Substitutions in a minibinder modelled against Chloroflexota DinB

The starting design was a helical, 84-residue minibinder that rested its second and third helices against damage-inducible protein DinB from Chloroflexota. All structures were computed, and every reported effect rests on a prediction model's rating of the interface, not on measurement.

Target sequence: MFRHQFDYHWHTTFRLLDLAANLIEADYQGHPGYGHGSIHSLLVHLLQTDWAWRQALETGLQQPPLPAEGFPNLMAVKGGFLAEKAAWGSFLDGLAPEEVETEITLTTRRGNPVEFPRWRILQHVVLHGMQHHSELARRLTEHGQSPGNIDFIFYPASAS

Starting design: GMTDEELFEELREMFDGISENMPPEDYIVELLNLLAFYQEFARLELEAPNLSEEDRRAVREDLAIMARMYAAAERRLERVRREQ

Predicted starting complex, target first:
Amino acid sequence: MFRHQFDYHWHTTFRLLDLAANLIEADYQGHPGYGHGSIHSLLVHLLQTDWAWRQALETGLQQPPLPAEGFPNLMAVKGGFLAEKAAWGSFLDGLAPEEVETEITLTTRRGNPVEFPRWRILQHVVLHGMQHHSELARRLTEHGQSPGNIDFIFYPASAS
Amino acid sequence: GMTDEELFEELREMFDGISENMPPEDYIVELLNLLAFYQEFARLELEAPNLSEEDRRAVREDLAIMARMYAAAERRLERVRREQ
């Protein structure tokens, strides 16, 4: 169930990254006068949160997202997403089917333990991704780089 | 209470490890993104069934101040945009 959703997440992310590669730097780094930053900063934010939620699942600890400083350009962002795709794939491969429904304990920055089922974080990562994919798609379209229809239902179950 | 300037200063201090050597819009956006992640975790923290009343109150206060910091940072972002 989640494997297919995460495959969609990576497929759509890399499709948007490929389109972003067609932009001149001013369009990629430029702020649009609305929303939360440039195409670059939106991609970095998605990368940061994918990383941070995986750290929470793997370590049981709330950790701050990586600073944007480490991802100064599209090449660095692509490298980060390649690493995250691989690391998430390994995490999901190691997760027994029943563990998706069992609770994880996370320790917050205040030191408080919170318990909730792993599927809630997994679902959040995918839905958060769709939120930012939609904004990125709009922004890319404004620069002539529309991804077309990125609806989840159009992503085939046997994509290669 | 706190003015927008005071709220933004609290936000800057909260993330004092983030370099300010960047354009103002980029810096404010990074702070907003980091704050949003902290808000998500604080929201989950409130759902903990075994949290004491004192700790629950503390987390609610964190969320309240973070919401105000977020709004102040958004208004600052809009001001920076208008000045460019």

In the middle of binder helix 2, F37, E40, F41 and L44 gathered around target W53. At one end of the interface, binder E25, D26, V29, Y70, E74 and R81 met the target loop from H31 to G37. At the other, binder E45 hydrogen-bonded to target T108 and N112, while binder D62 and E47 paired with target arginines. Each candidate was made by substituting binder residues in the best design so far, called the reference, and was compared with it.

Candidate 1, E30V/L34N/E40D/F41N, replaced residues that touched target A68, P65 and the W53 patch. It was predicted to destabilize the complex. Binder V30 and D40 had no steady partners, and N41 lay against target Q62 and R109 but not W53. Uncovering the tryptophan probably contributed.

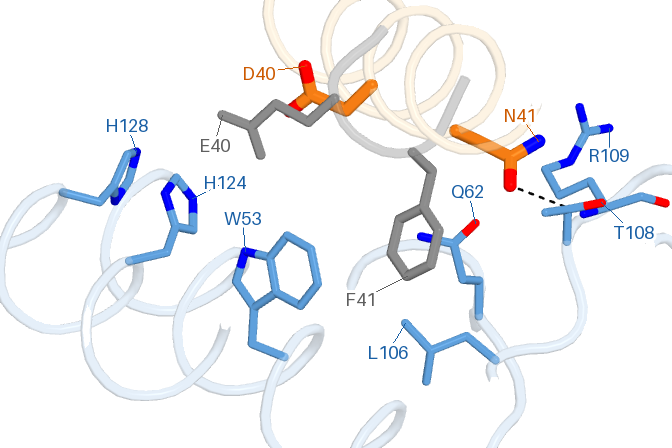
F41N and E40D near target W53, Q62 and R109, with old side chains gray, new ones orange and target residues blue. Dashes in these pictures mark polar contacts in a single prediction; the text follows the consensus of the predictions, so the two can differ.

Candidate 2 carried V29E/N33W/A48M/R81T. Binder V29 and R81 had contacted the target's H36 loop, N33 had touched target H45, and A48 had grazed target V114. The modelled interface deteriorated sharply. The binder shifted, and although W33 and M48 found new packing, T81 made no steady contact. Losing the arginine's hydrogen bonds to the target backbone was one plausible cause.

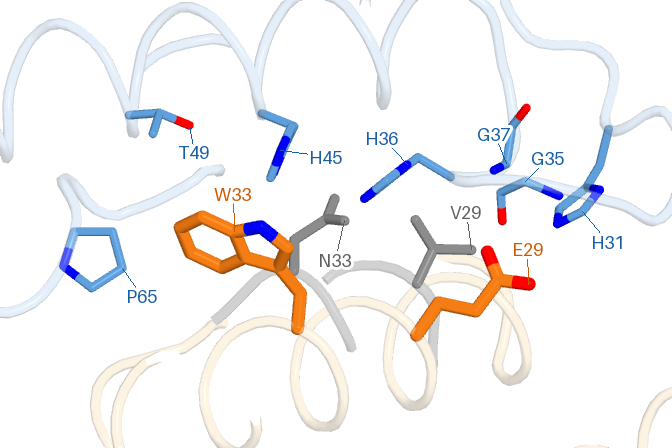
V29E and N33W near target G37, H45 and T49.

Candidate 3, V29A/E45D, shortened the valine lying on target H36 and G37 and the glutamate bonded to target T108 and N112. The calculation strongly disfavored it. Binder D45 kept those bonds but stopped packing against target N112 and V114, and A29 hardly reached its loop, suggesting that side-chain reach mattered.

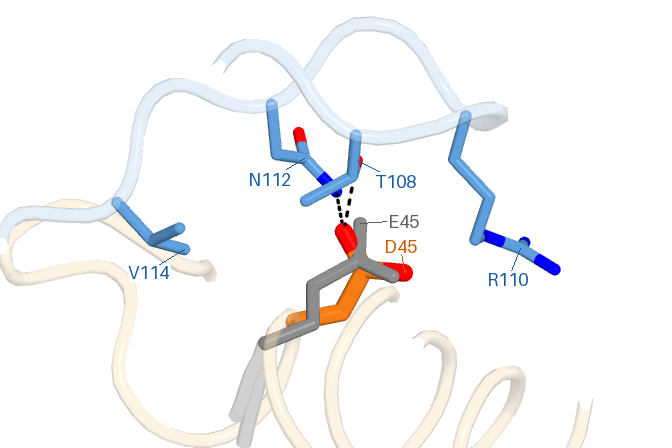
E45D among target T108, R110, N112 and V114.

Candidate 4, N33Y/E40T, altered residues resting on target H45 and W53, respectively. The predicted effect was positive, and it became the reference. Both contacts persisted, and binder Y33 added a hydrogen bond to the backbone of target H36. A tyrosine can pack with its ring while bonding through its hydroxyl, which may explain the gain, although neither substitution was tested alone.

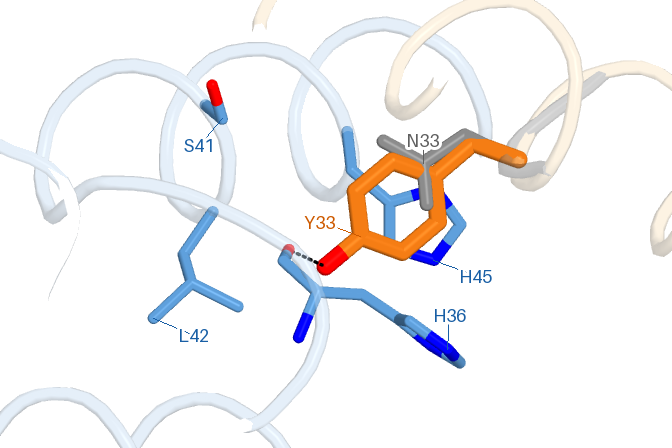
N33Y beside target H36, S41 and H45.

Candidate 5 introduced V29Q/L32M/Y38W/A58W. Binder V29 had lain on target H36 and G37 and Y38 on target R109, while L32 and A58 made only glancing contact. The modelled interface deteriorated. Binder W38 kept its partner, but Q29 lost target G37, and binder Y70 and E74 released target H36. A looser fit at that loop was a possible cause.

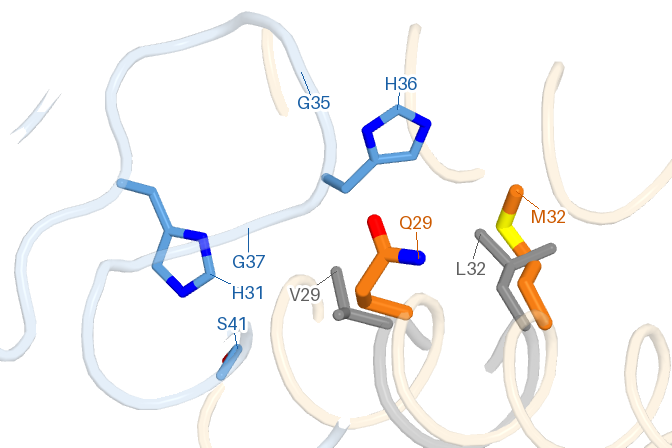
V29Q and L32M near target H36 and G37.

Candidate 6, F41N/E74Y, replaced the phenylalanine set against target W53, Q62 and L106 and the glutamate bonded to target H36. The calculation disfavored it. Binder N41 hydrogen-bonded to target Q62 and the R109 backbone, and Y74 leaned on target H36, but neither N41 nor F37 covered target W53. The new polar bonds apparently did not repay the lost nonpolar packing.

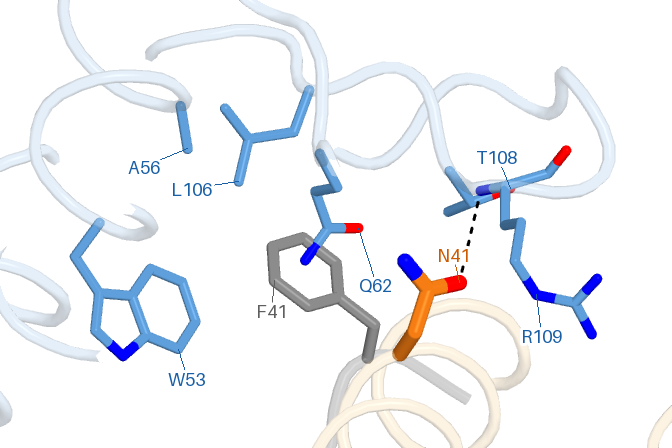
F41N among target W53, Q62, L106 and R109.

Candidate 7, D26S/E47Y, removed acids that engaged target H31 and R120. Its predicted effect was negative. Binder S26 still bonded to the histidine but no longer packed against it, and Y47 found no lasting partner. The missing salt bridge to target R120 was a likely contributor.

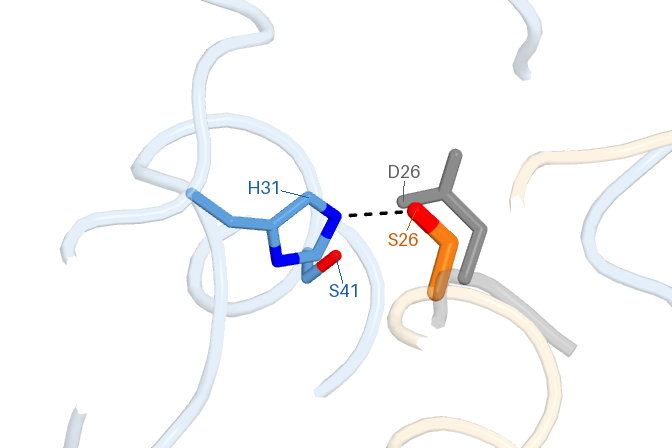
D26S beside target H31 and S41.

In candidate 8, L51N/D62Y, the leucine had touched target N112 and the aspartate had formed salt bridges with target R109 and R110. The pair was predicted to destabilize the complex greatly. The binder could not be placed reliably, so new contacts were unknown, but the arginines may have needed a nearby negative charge.

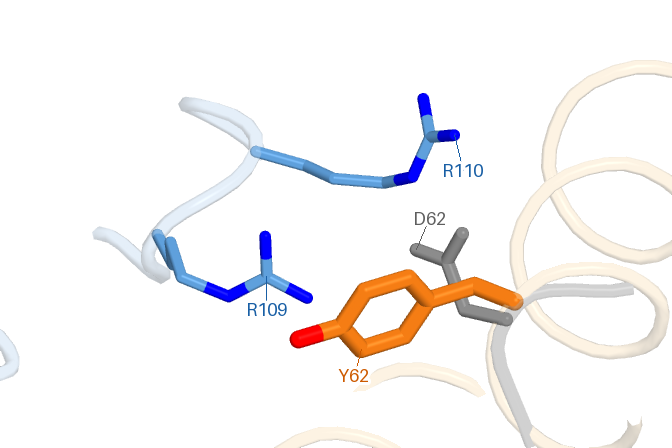
D62Y near target R109 and R110, with the variant laid onto the reference pose.

Candidate 9, V29L/Y33N/F41I/L44V, changed residues contacting the target's H36 loop, H45, W53 and F116. It was strongly disfavored by the calculation. Binder I41 and V44 kept their predecessors' partners, while N33 bonded to target H45 instead of the H36 backbone. Binder Y70 and E74 also left target H36, and E47 left target R120, so the cost probably arose outside the W53 patch.

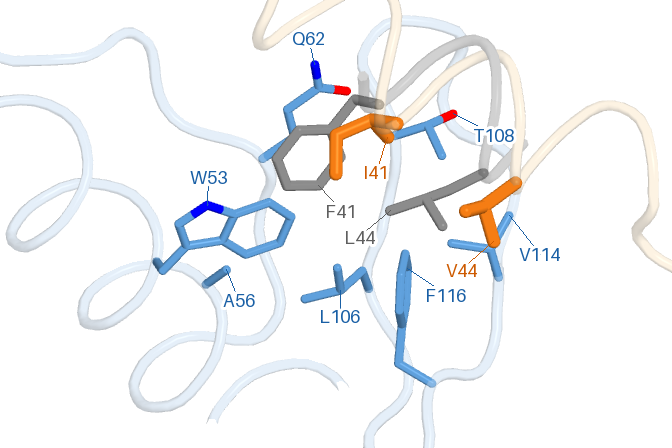
F41I and L44V near target W53, L106 and F116.

Candidate 10 combined E25A/V29S/E47S/A48S. Binder E25 had bonded to target H31, V29 had lain on the same loop, E47 had paired with target R120, and A48 was peripheral. The predicted effect was strongly negative. Binder S29 bonded to the target H36 backbone while Y33 ceased to, and the polar links of both glutamates vanished. Any of these losses could have contributed.

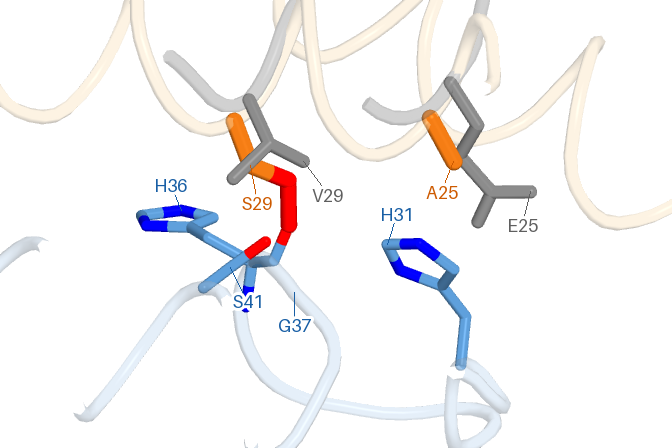
V29S and E25A near target H31, H36 and G37.

Candidate 11, D26G/Y33W/F37E/E74D, replaced hydrogen-bond partners of target H31 and H36, along with the ring lying on target A52, W53 and P65. The modelled interface deteriorated severely. Binder W33 reached target H132 but lacked the tyrosine's backbone bond, and G26, E37 and D74 made little or no contact. A charge at position 37 probably suited that nonpolar surface poorly.

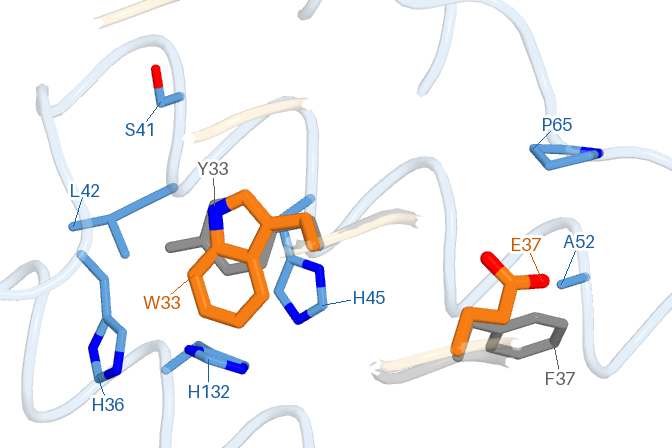
Y33W and F37E near target H36, H45, A52 and H132.

Candidate 12, D26E/D55L, changed an aspartate bonded to target H31 and another that only brushed target N112. It was predicted to destabilize the complex substantially. Neither new residue made more than slight contact, and binder links to target H36 and R109 were lost elsewhere. Length may have mattered at position 26, though these contacts did not fully explain so large an effect.

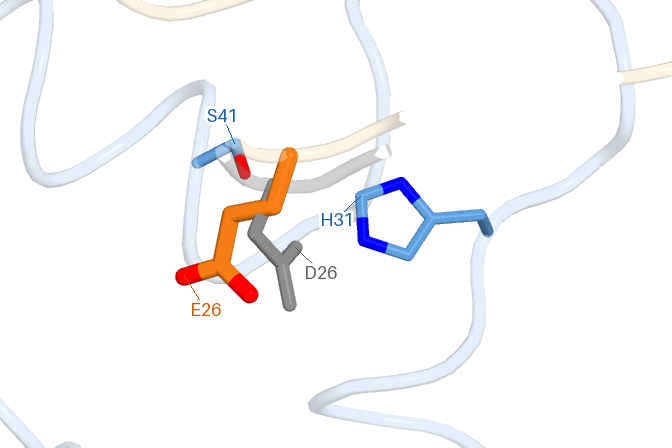
D26E beside target H31 and S41.

Candidate 13 made E30Q/Y38V/E45Q/A58Q at residues touching target A68, R109, the T108 to V114 segment and, faintly, R110. The calculation heavily disfavored it and gave no dependable pose. Neutralizing binder E45 near the target's arginines was a possible cause, but no contacts were available to check this.

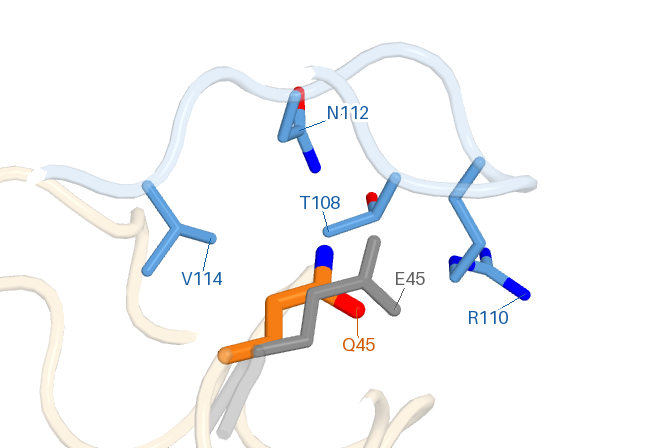
E45Q with target T108, R110, N112 and V114.

Candidate 14, Y70M/R81V, replaced a tyrosine against target H36 and an arginine bonded to the backbone of target Y34 and G35. The predicted effect was negative. Binder M70 had no steady contact, and V81 touched only target H31. Valine cannot reproduce arginine's side-chain hydrogen bonds, which probably loosened the hold on this loop.

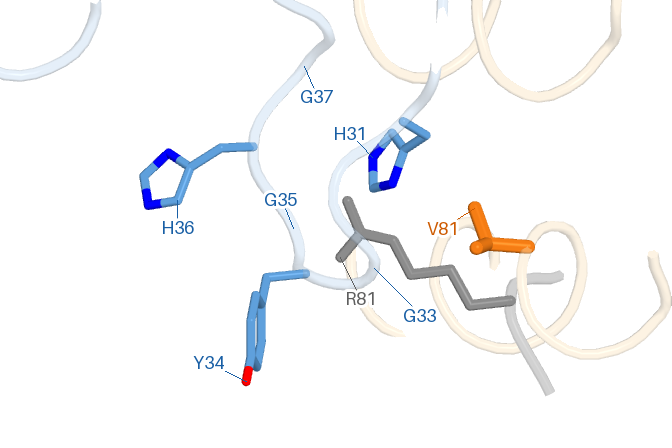
R81V beside target H31, G33, Y34 and G35.

Candidate 15, E25Y/Y33T/F41S/E74N, altered residues bonded to target H31 and H36, plus the phenylalanine on target W53. The modelled interface deteriorated greatly. Binder Y25 and T33 kept packing without hydrogen bonds, N74 disengaged, and the new serine bonded to target Q62 but missed W53. Losses at both the loop and the tryptophan probably added up.

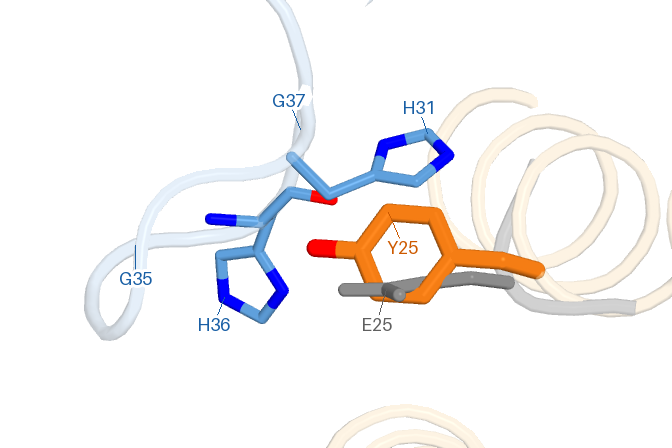
E25Y near target H31 and G37.

Candidate 16 carried E25T/E45T/A48L/E74Y. The glutamates had hydrogen-bonded to target H31, T108, N112 and H36, and the alanine had skimmed target P113 and V114. The predicted effect was large and negative, and the binder's placement became uncertain. Removing acidic anchors at both ends of the interface may have been responsible.

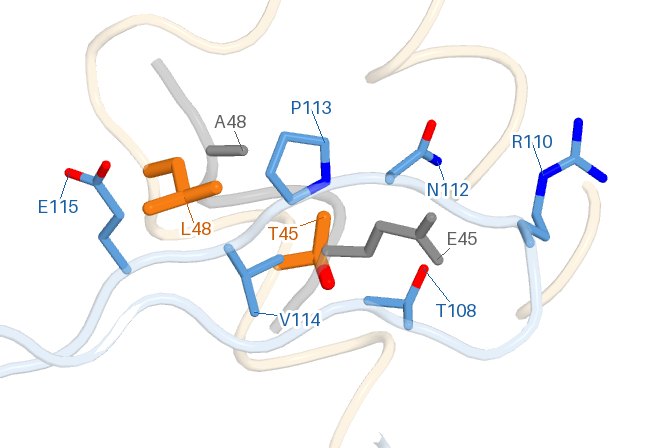
E45T and A48L with target T108, N112, P113 and V114.

Candidate 17, I18V/L34D/Y38D/F41I, changed residues packed against target P67, P65, R109 and the W53 patch, respectively. It was predicted to stabilize the complex and became the reference. Binder D38 formed salt bridges with target R109 and R110 and a hydrogen bond to target Q62. Binder I41 stayed on target W53 and D34 on target P65, while V18 lost contact and E45 also paired with target R110. Better charge matching was the likeliest reason, although no substitution was isolated.

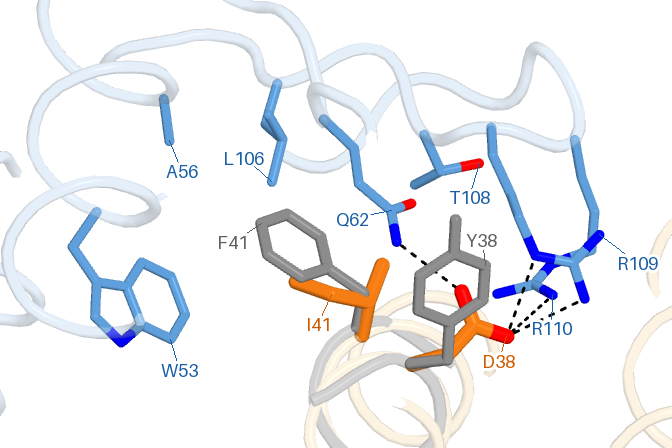
F41I and Y38D among target W53, Q62, R109 and R110.

Candidate 18, E13K/S19N, replaced a glutamate without steady target contact and a loop serine touching target E69. The predicted effect was essentially neutral, and the reference was retained. Binder K13 remained unengaged, and N19 added a hydrogen bond to target E69, perhaps worth little in competition with water.

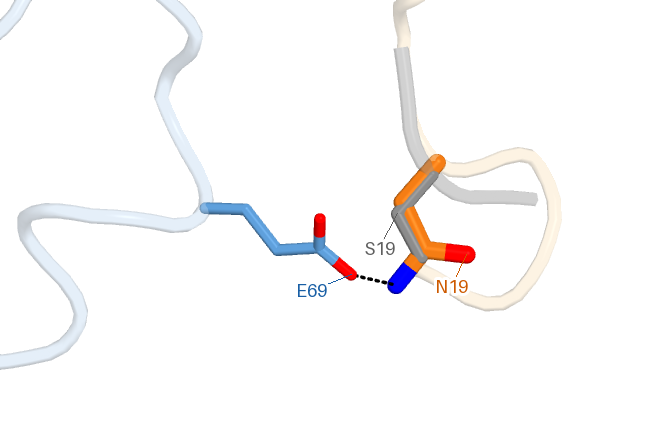
S19N beside target E69.

The best design overall was candidate 17, which carried I18V/N33Y/L34D/Y38D/E40T/F41I relative to the start. The calculation strongly favored it over the starting design, and its interface was predicted with confidence.

Final design: GMTDEELFEELREMFDGVSENMPPEDYIVELLYDLAFDQTIARLELEAPNLSEEDRRAVREDLAIMARMYAAAERRLERVRREQ

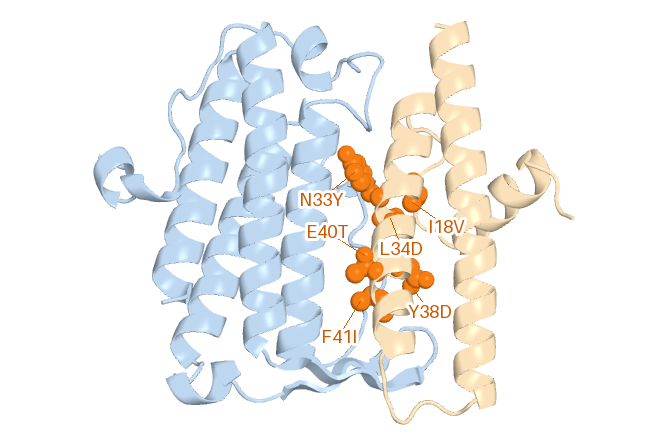
The final complex, with the target pale blue, the binder pale orange and side chains that differ from the start as orange spheres.

Because substitutions always came in groups, preferences at single positions remained inferences. At target W53, the predictions favored nonpolar cover from binder F37 and either isoleucine or phenylalanine at 41. Facing the target's arginines, they favored acids: binder D38, E45 and D62 around target R109 and R110, and binder E47 at target R120. At the target's H31 to G37 loop, they favored hydrogen bonds from binder E25, D26, Y33 and R81, with valine at 29 for packing. Candidates were disfavored when they put polar residues at 37 or 41, shortened or neutralized E45, removed the acid at 47 or 62, or replaced those loop-binding side chains.